# Mutating a minibinder against a DinB family protein

The target is a DinB family protein from Acidobacteriota.

Target sequence: MQFDSIADIYATADAVRKDTTEFADSITAEESAVLAEGETWTLQSVFEHMSLVDDQILWVVEKLVAKAEKAANGDALPPVAISSGFVATLNEFASSKLTAPDRVQPSGEVSIPDSVRRLEDSLLGLIALRESIEKTDLSQHHIPHPYLGNLTAPEWMVLRNGHEMRHVAQARAILGKIR

Starting binder sequence: MSELKKKFLEVMKDDEGISKVIDEAIEYSKENNGGELEDEKVAKYAFSMLLVKHYDLFLLYPLLSDDDEEFDRLYTAFENLVREKVIKRLKEVR

Predicted complex (target, then binder):
Amino acid sequence: MQFDSIADIYATADAVRKDTTEFADSITAEESAVLAEGETWTLQSVFEHMSLVDDQILWVVEKLVAKAEKAANGDALPPVAISSGFVATLNEFASSKLTAPDRVQPSGEVSIPDSVRRLEDSLLGLIALRESIEKTDLSQHHIPHPYLGNLTAPEWMVLRNGHEMRHVAQARAILGKIR
Amino acid sequence: MSELKKKFLEVMKDDEGISKVIDEAIEYSKENNGGELEDEKVAKYAFSMLLVKHYDLFLLYPLLSDDDEEFDRLYTAFENLVREKVIKRLKEVR
Repeated sequence: MQFDSIADIYATADAVRKDTTEFADSITAEESAVLAEGETWTLQSVFEHMSLVDDQILWVVEKLVAKAEKAANGDALPPVAISSGFVATLNEFASSKLTAPDRVQPSGEVSIPDSVRRLEDSLLGLIALRESIEKTDLSQHHIPHPYLGNLTAPEWMVLRNGHEMRHVAQARAILGKIR
Repeated sequence: MSELKKKFLEVMKDDEGISKVIDEAIEYSKENNGGELEDEKVAKYAFSMLLVKHYDLFLLYPLLSDDDEEFDRLYTAFENLVREKVIKRLKEVR
């Protein structure tokens, strides 16, 4: 996965969300609520979890951009603030079995269409930040992720894309068990 | 002193709570690292597990506070504290 520009991150976000939405449209309401053997989450819980994480990452990115804009001094923009080891760290985290924080645990009571609506609203919020993100040196401001450590706004955005892809893959596997 | 800072300091002072999480991280490492206990990996798991346990604190402090330098100092101090306790505990286990 190549992260040469903010434009690449947004293009990936759009492509990932297109796949998420198309997959979600294929799931029936009956299928969405089935607890498959060996699973702790239904399909609707997986989509709800994705929406909770997406909202939280939007909030983190909003704060990081606001802090960076406040500190802006007109200097030339550095390269995209993504550490050289970040992709490897993401891959290691994705293969771990560490528990998600309580704040992003799904209730199990939100429908897939409602979770997709929330995901759409969250992406629109991120798109609204794009001009600021492209104009601002984001390299000096971090908010920690419990497993990944201190992340810049672009790193949070890359994580967002990878997290959505991983949970769509999980949801496809669950659907395979149901069908 | 802000309520979030007070809470952070209370978490840092909870030696028993930190020690319990370190033991959990050691058990996790045994199950997931082929039984080898590397100082840095165990320290990372323990610190991550503590951040998850207190996630509202570690999320809300940087989101609501304008004093990034204060948060960064406390965060780094806590990470170092946990690492030191892990290394000490691993010497006892070995």

All structures and binding effects here are computed predictions, not measurements made in a lab.

## Glu36→Lys

Q: Binder Glu36 sits in a loop with no lasting contact to the target. What does reversing its charge do?

A: The mutant ties with its parent, the starting design, in silico and is not kept. Lys36 also stays clear of the target, probably leaving either charge without a partner.

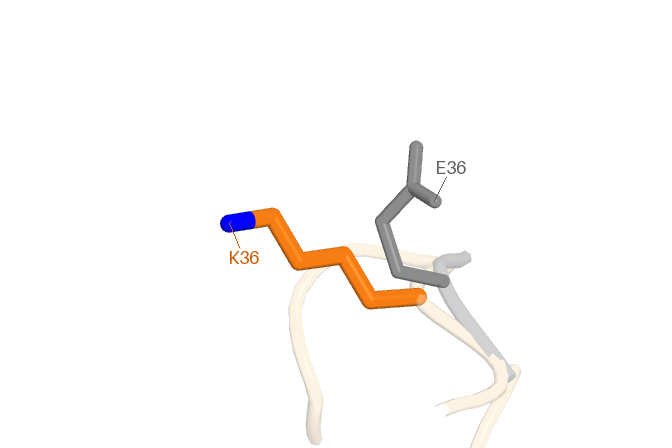
Glu36→Lys, with the old side chain gray and the new one orange; target residues, blue in the close-ups, are too distant to appear here. The close-ups each come from a single predicted structure, whose polar contacts are dashed; the text goes by what most predictions agree on, which may be fewer bonds.

## Ser48→Gln, Tyr55→Trp and Tyr75→Met

Q: Binder Ser48 hydrogen-bonds to the target's Pro146 backbone and touches Tyr147. Tyr55 hydrogen-bonds to target Gln56 and lies against Pro101, Arg103 and Pro146, while Tyr75 rests on Pro144. What if all three change?

A: The modelled interaction holds level, and the parent stays. Gln48 bonds to the Tyr147 backbone instead, Trp55 preserves most of tyrosine's contacts, and Met75 only grazes Pro144. Similar chemistry may explain the tie.

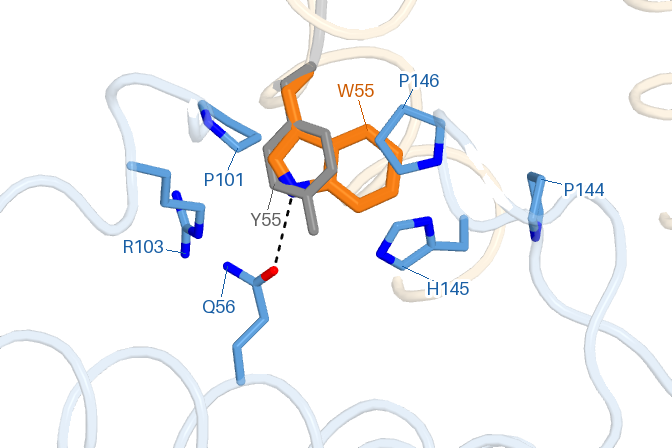
Tyr55→Trp among target Gln56, Pro101, Arg103 and Pro144 through Pro146.

## Ser48→Glu, Leu51→Phe and Pro62→Val

Q: Near Ser48, binder Leu51 leans on target Pro146. Binder Pro62 touches target Ile143 and makes a backbone hydrogen bond to Lys67. How does this trio of mutations fare?

A: It underperforms in silico and is dropped. The binder shifts position: Phe51 reaches Pro144, but Glu48 loses contact and Val62 lacks the Lys67 bond. This mutant alone cannot separate their effects.

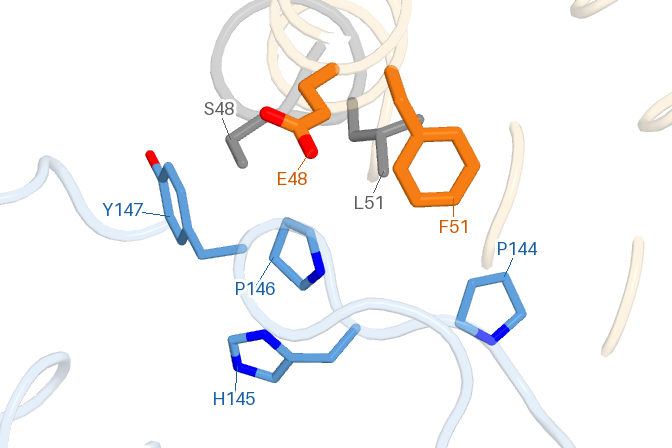
Leu51→Phe and Ser48→Glu beside target Pro144 through Tyr147.

## Leu63→Glu

Q: Binder Leu63, in helix 4, nestles against target Trp59, Val60 and Lys63, with a backbone hydrogen bond to that lysine. What happens with an acid here?

A: The modelled interaction gets weaker, so Leu63 stays. Glu63 touches Trp59 and Lys63 but forms no salt bridge, and the Val60 contact and backbone bond disappear. An unpaired charge probably suits this greasy patch poorly.

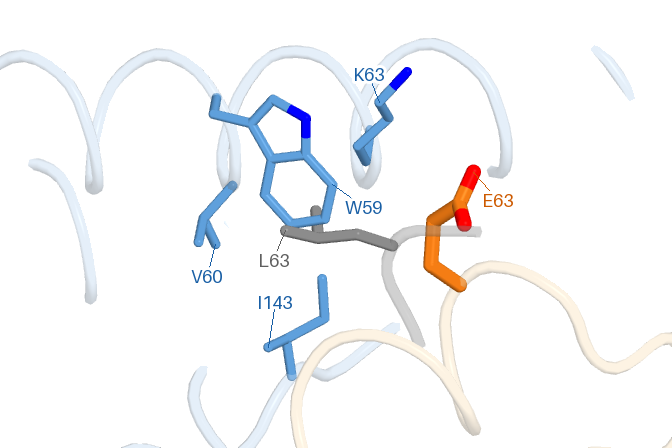
Leu63→Glu near target Trp59, Val60, Lys63 and Ile143.

## Tyr28→Gln, Leu63→Val and Asp66→His

Q: Binder Tyr28 rests on target Leu98, while binder Leu63 and Asp66 both engage target Lys63, the latter through a salt bridge. What comes of replacing all three?

A: This mutant underperforms the parent in silico and is set aside. Val63 retains Trp59 and Lys63, but Gln28 and His66 make no stable contact. Losing aromatic packing and a charge pair could each contribute.

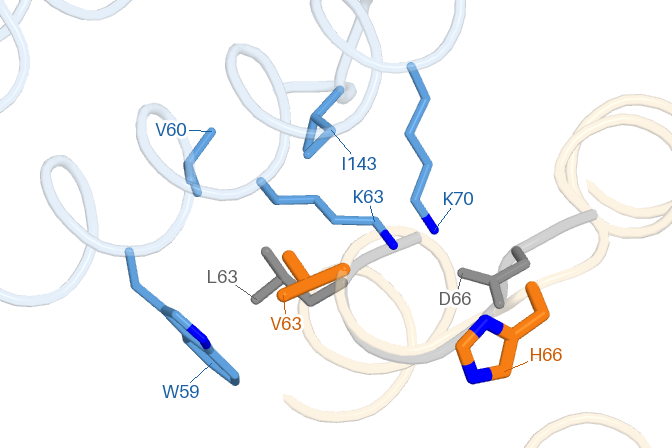
Leu63→Val and Asp66→His near target Trp59, Val60, Lys63 and Lys70.

## Phe58→Trp

Q: Binder Phe58 just brushes target Pro144. How does a larger ring do?

A: The modelled interaction weakens, and the parent stands. Trp58 has no consistent target contact, and so small a change at the interface does not explain the decline.

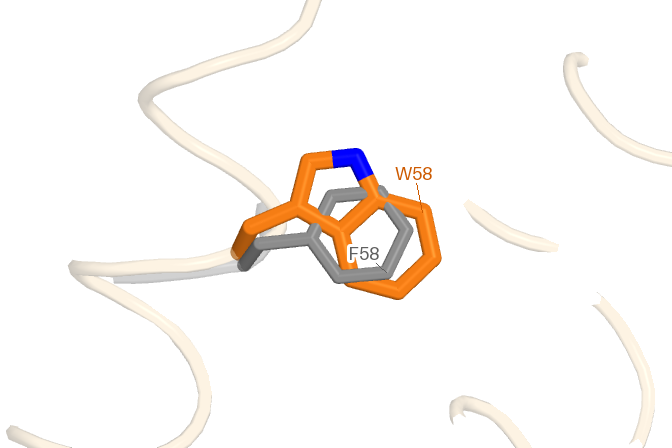
Phe58→Trp, with no target residue near enough to draw.

## Leu59→Glu, Leu63→Phe and Ser65→Gln

Q: Binder Leu59 lies against target Gln56 and Arg103, Leu63 sits by target Trp59, and Ser65 skims target Lys63 and Lys67. What do these mutations do together?

A: The mutant underperforms badly in silico and is discarded. With no reliable bound arrangement predicted, there are no new contacts to read. Added charge at 59 and bulk at 63 are both plausible causes.

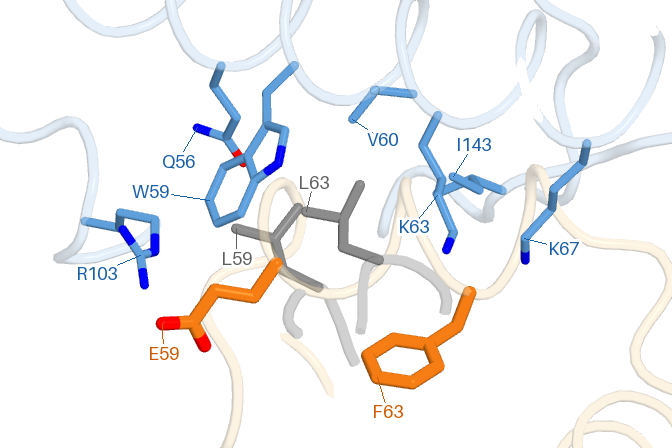
Leu63→Phe and Leu59→Glu overlaid on the parent's pose, near target Gln56, Trp59, Lys63 and Arg103.

## Leu51→Phe

Q: Binder Leu51, in helix 3, contacts only target Pro146. What does phenylalanine do by itself?

A: It outperforms leucine in silico, and this mutant becomes the parent. Phe51 spans target Pro144, His145 and Pro146, while binder Tyr45 gains contact with target Tyr147. Aromatic faces pack well against proline rings, which likely suits this loop.

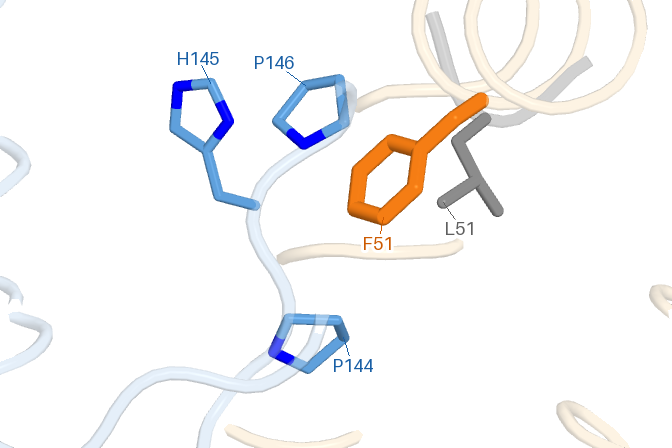
Leu51→Phe beside target Pro144, His145 and Pro146.

## Leu63→Phe

Q: Binder Leu63 still touches target Trp59, Val60 and Lys63. What about the same leucine-to-phenylalanine swap here?

A: The modelled interaction gets far weaker, and the mutation is rejected. Phe63 meets Trp59 and Lys63, but binder Pro62 loses target Ile143 and binder Asp66 loses its salt bridge. The ring seems too bulky for its neighbors to stay seated.

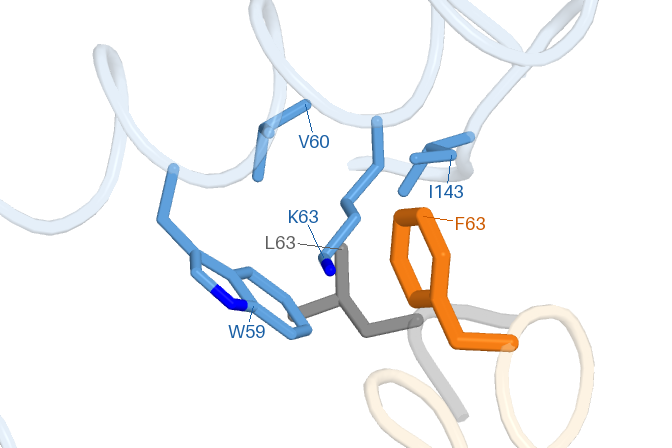
Leu63→Phe near target Trp59, Val60, Lys63 and Ile143.

## Ser48→Glu

Q: Binder Ser48 bonds to the target's Pro146 backbone and touches Tyr147. What does glutamate do as the only mutation?

A: Performance in silico is essentially unchanged, so Ser48 remains. Glu48 keeps the Tyr147 contact without the hydrogen bond, and binder Tyr28 lets go of target Lys97 and Leu98. This mutant differs from the earlier, weaker Glu48/Phe51/Val62 design only at 62, which points to Pro62→Val as the liability there.

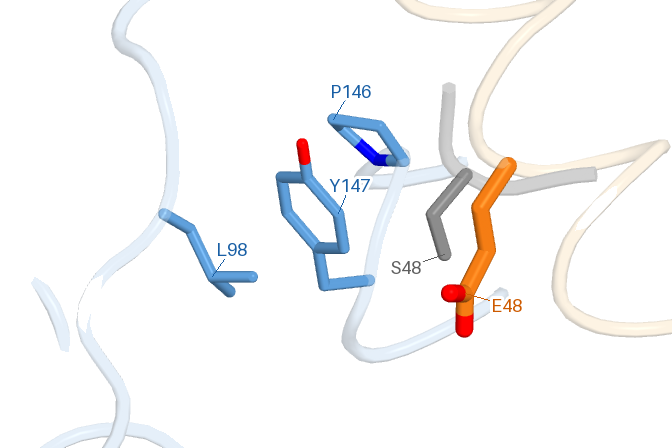
Ser48→Glu near target Leu98, Pro146 and Tyr147.

## Leu63→Ala

Q: What if binder Leu63, lying against target Trp59, Val60 and Lys63, is trimmed to a methyl group?

A: The modelled interaction gets stronger, making this the new parent. Ala63 still touches Trp59 and Lys63, though not Val60. Binder Asp66 loses its bridge to Lys63, while binder Pro62 gains a backbone bond to target Lys67. A small side chain may let the helix settle more comfortably.

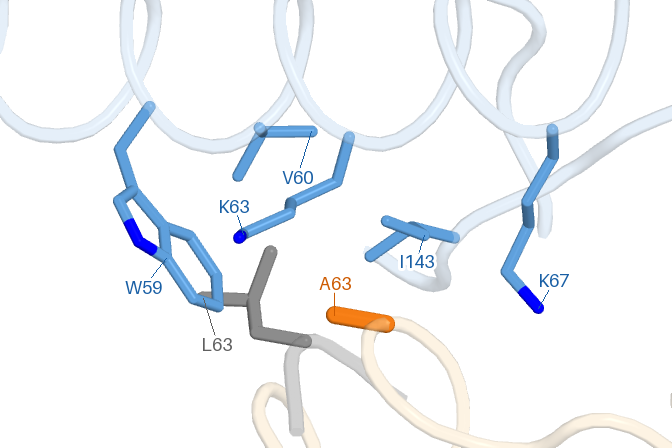
Leu63→Ala near target Trp59, Val60, Lys63, Lys67 and Ile143.

## Asp56→Pro, Leu59→Val and Ser65→Ala

Q: Binder Asp56 forms a salt bridge with target Arg103, Leu59 touches target Gln56, and Ser65's backbone bonds to target Lys67. How does this combination perform?

A: It underperforms in silico and goes no further. Ala65 keeps the backbone bond and Val59 moves to Trp59 and Ile143, but Pro56 hardly reaches Arg103. The lost charge pair and a proline within a helix are suspects, though neither is tested alone.

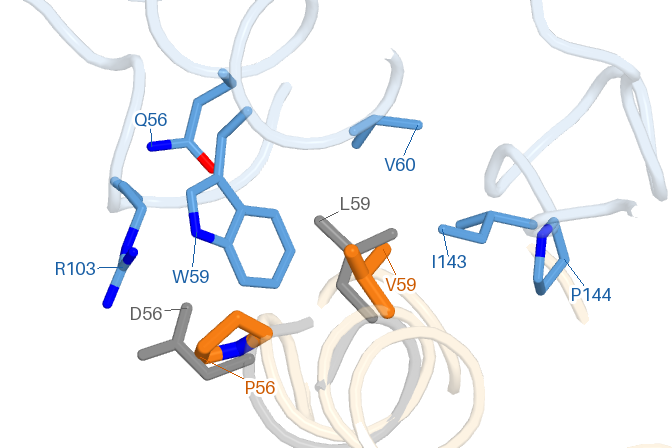
Leu59→Val and Asp56→Pro near target Gln56, Trp59, Arg103 and Ile143.

## Leu4→Phe, Lys5→Glu and Leu60→Lys

Q: Binder Leu4 and Lys5, in helix 1, have no regular target contact, while Leu60 rests on target Trp59. What follows when all three are mutated?

A: The mutant outperforms its parent in silico and replaces it, carrying all three mutations forward. Phe4 and Glu5 remain off the interface, and Lys60 sits near target Arg103, a normally unfavorable pairing of like charges. Binder Leu64 now packs against target Trp59 and Lys63, which may help, but no single mutation can be credited.

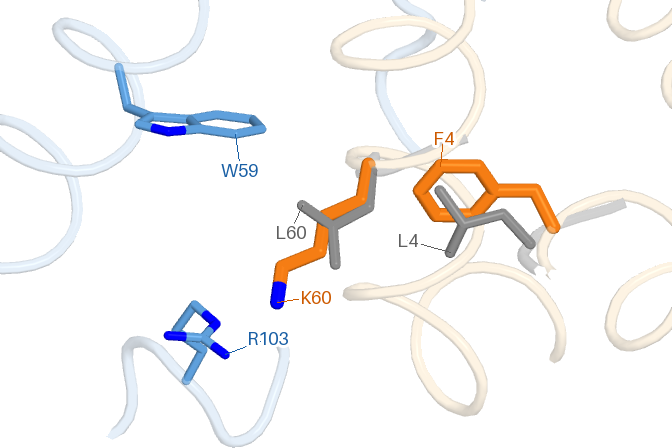
Leu60→Lys and Leu4→Phe, with target Trp59 and Arg103.

## Phe51→Tyr

Q: Binder Phe51 covers target Pro144, His145 and Pro146. What does adding a hydroxyl do?

A: The modelled interaction stays about the same, and Phe51 is retained. Tyr51 keeps the packing and hydrogen-bonds to the Pro144 backbone. That bond may merely repay the cost of taking the hydroxyl out of water.

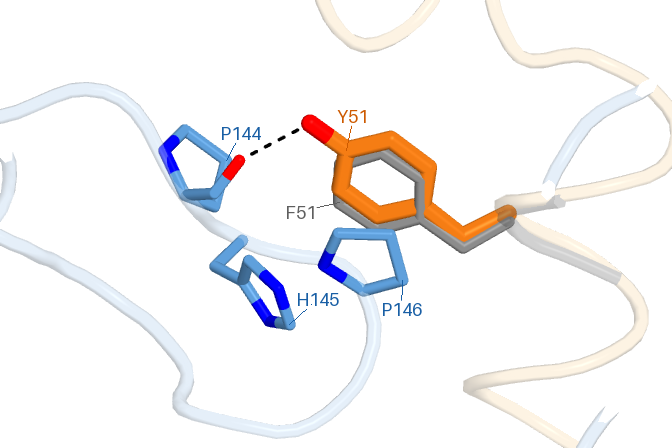
Phe51→Tyr beside target Pro144, His145 and Pro146.

## Ala63→Leu

Q: Binder Ala63 touches target Trp59 and Lys63. How does leucine fare in the current parent?

A: Leucine underperforms in silico, so alanine stays. The target Val60 contact and the salt bridge from binder Asp66 to Lys63 return, but binder Pro62 loses Pro144 and Lys67, and binder Tyr55 loses Pro146. Again, bulk here appears to unsettle other contacts.

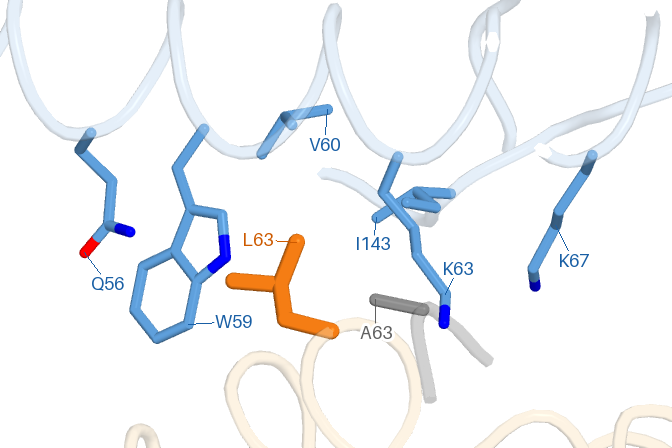
Ala63→Leu near target Trp59, Val60, Lys63 and Lys67.

## What this target wants from a binder

The best design carries Leu4→Phe, Lys5→Glu, Leu51→Phe, Leu60→Lys and Leu63→Ala. It far outperforms the start in silico, and its interface is predicted with confidence.

Final binder sequence: MSEFEKKFLEVMKDDEGISKVIDEAIEYSKENNGGELEDEKVAKYAFSMLFVKHYDLFLKYPALSDDDEEFDRLYTAFENLVREKVIKRLKEVR

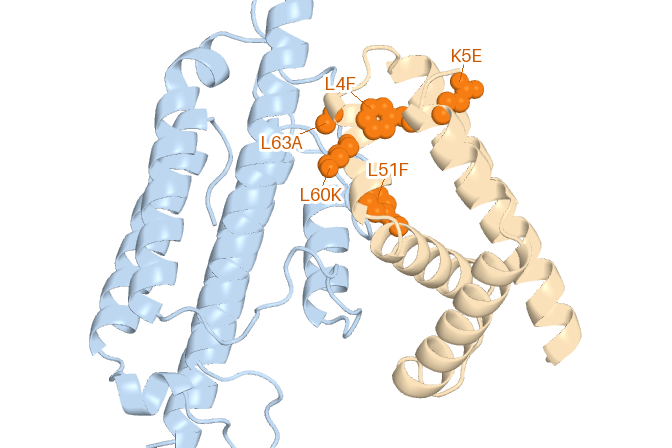
The final complex, with the target pale blue, the binder pale orange and mutated side chains as orange spheres.

The predictions favor aromatic cover for the target's proline-rich loops. Binder position 51 does well with phenylalanine or tyrosine against Pro144 through Pro146, and Tyr55 reaches across Pro101, Arg103 and Pro146. Binder Phe71 and Tyr75 also rest on target Pro144, while Tyr28 and Tyr45 meet target Leu98.

Against target Trp59 and Lys63, the models prefer a small, nonpolar residue at binder position 63, with Leu64 alongside, and they favor proline over valine at 62. Binder Asp56, Asp66 and Asp68 pair with target Arg103, Lys70 and Lys67, respectively, so acids look suitable there, although none is tested alone.

The predictions argue against bulk or an acid at binder position 63 and tryptophan at 58. They are largely indifferent to the serine's hydrogen bond at 48 or an added one at 51, suggesting that fit matters more at this site than extra polar contacts.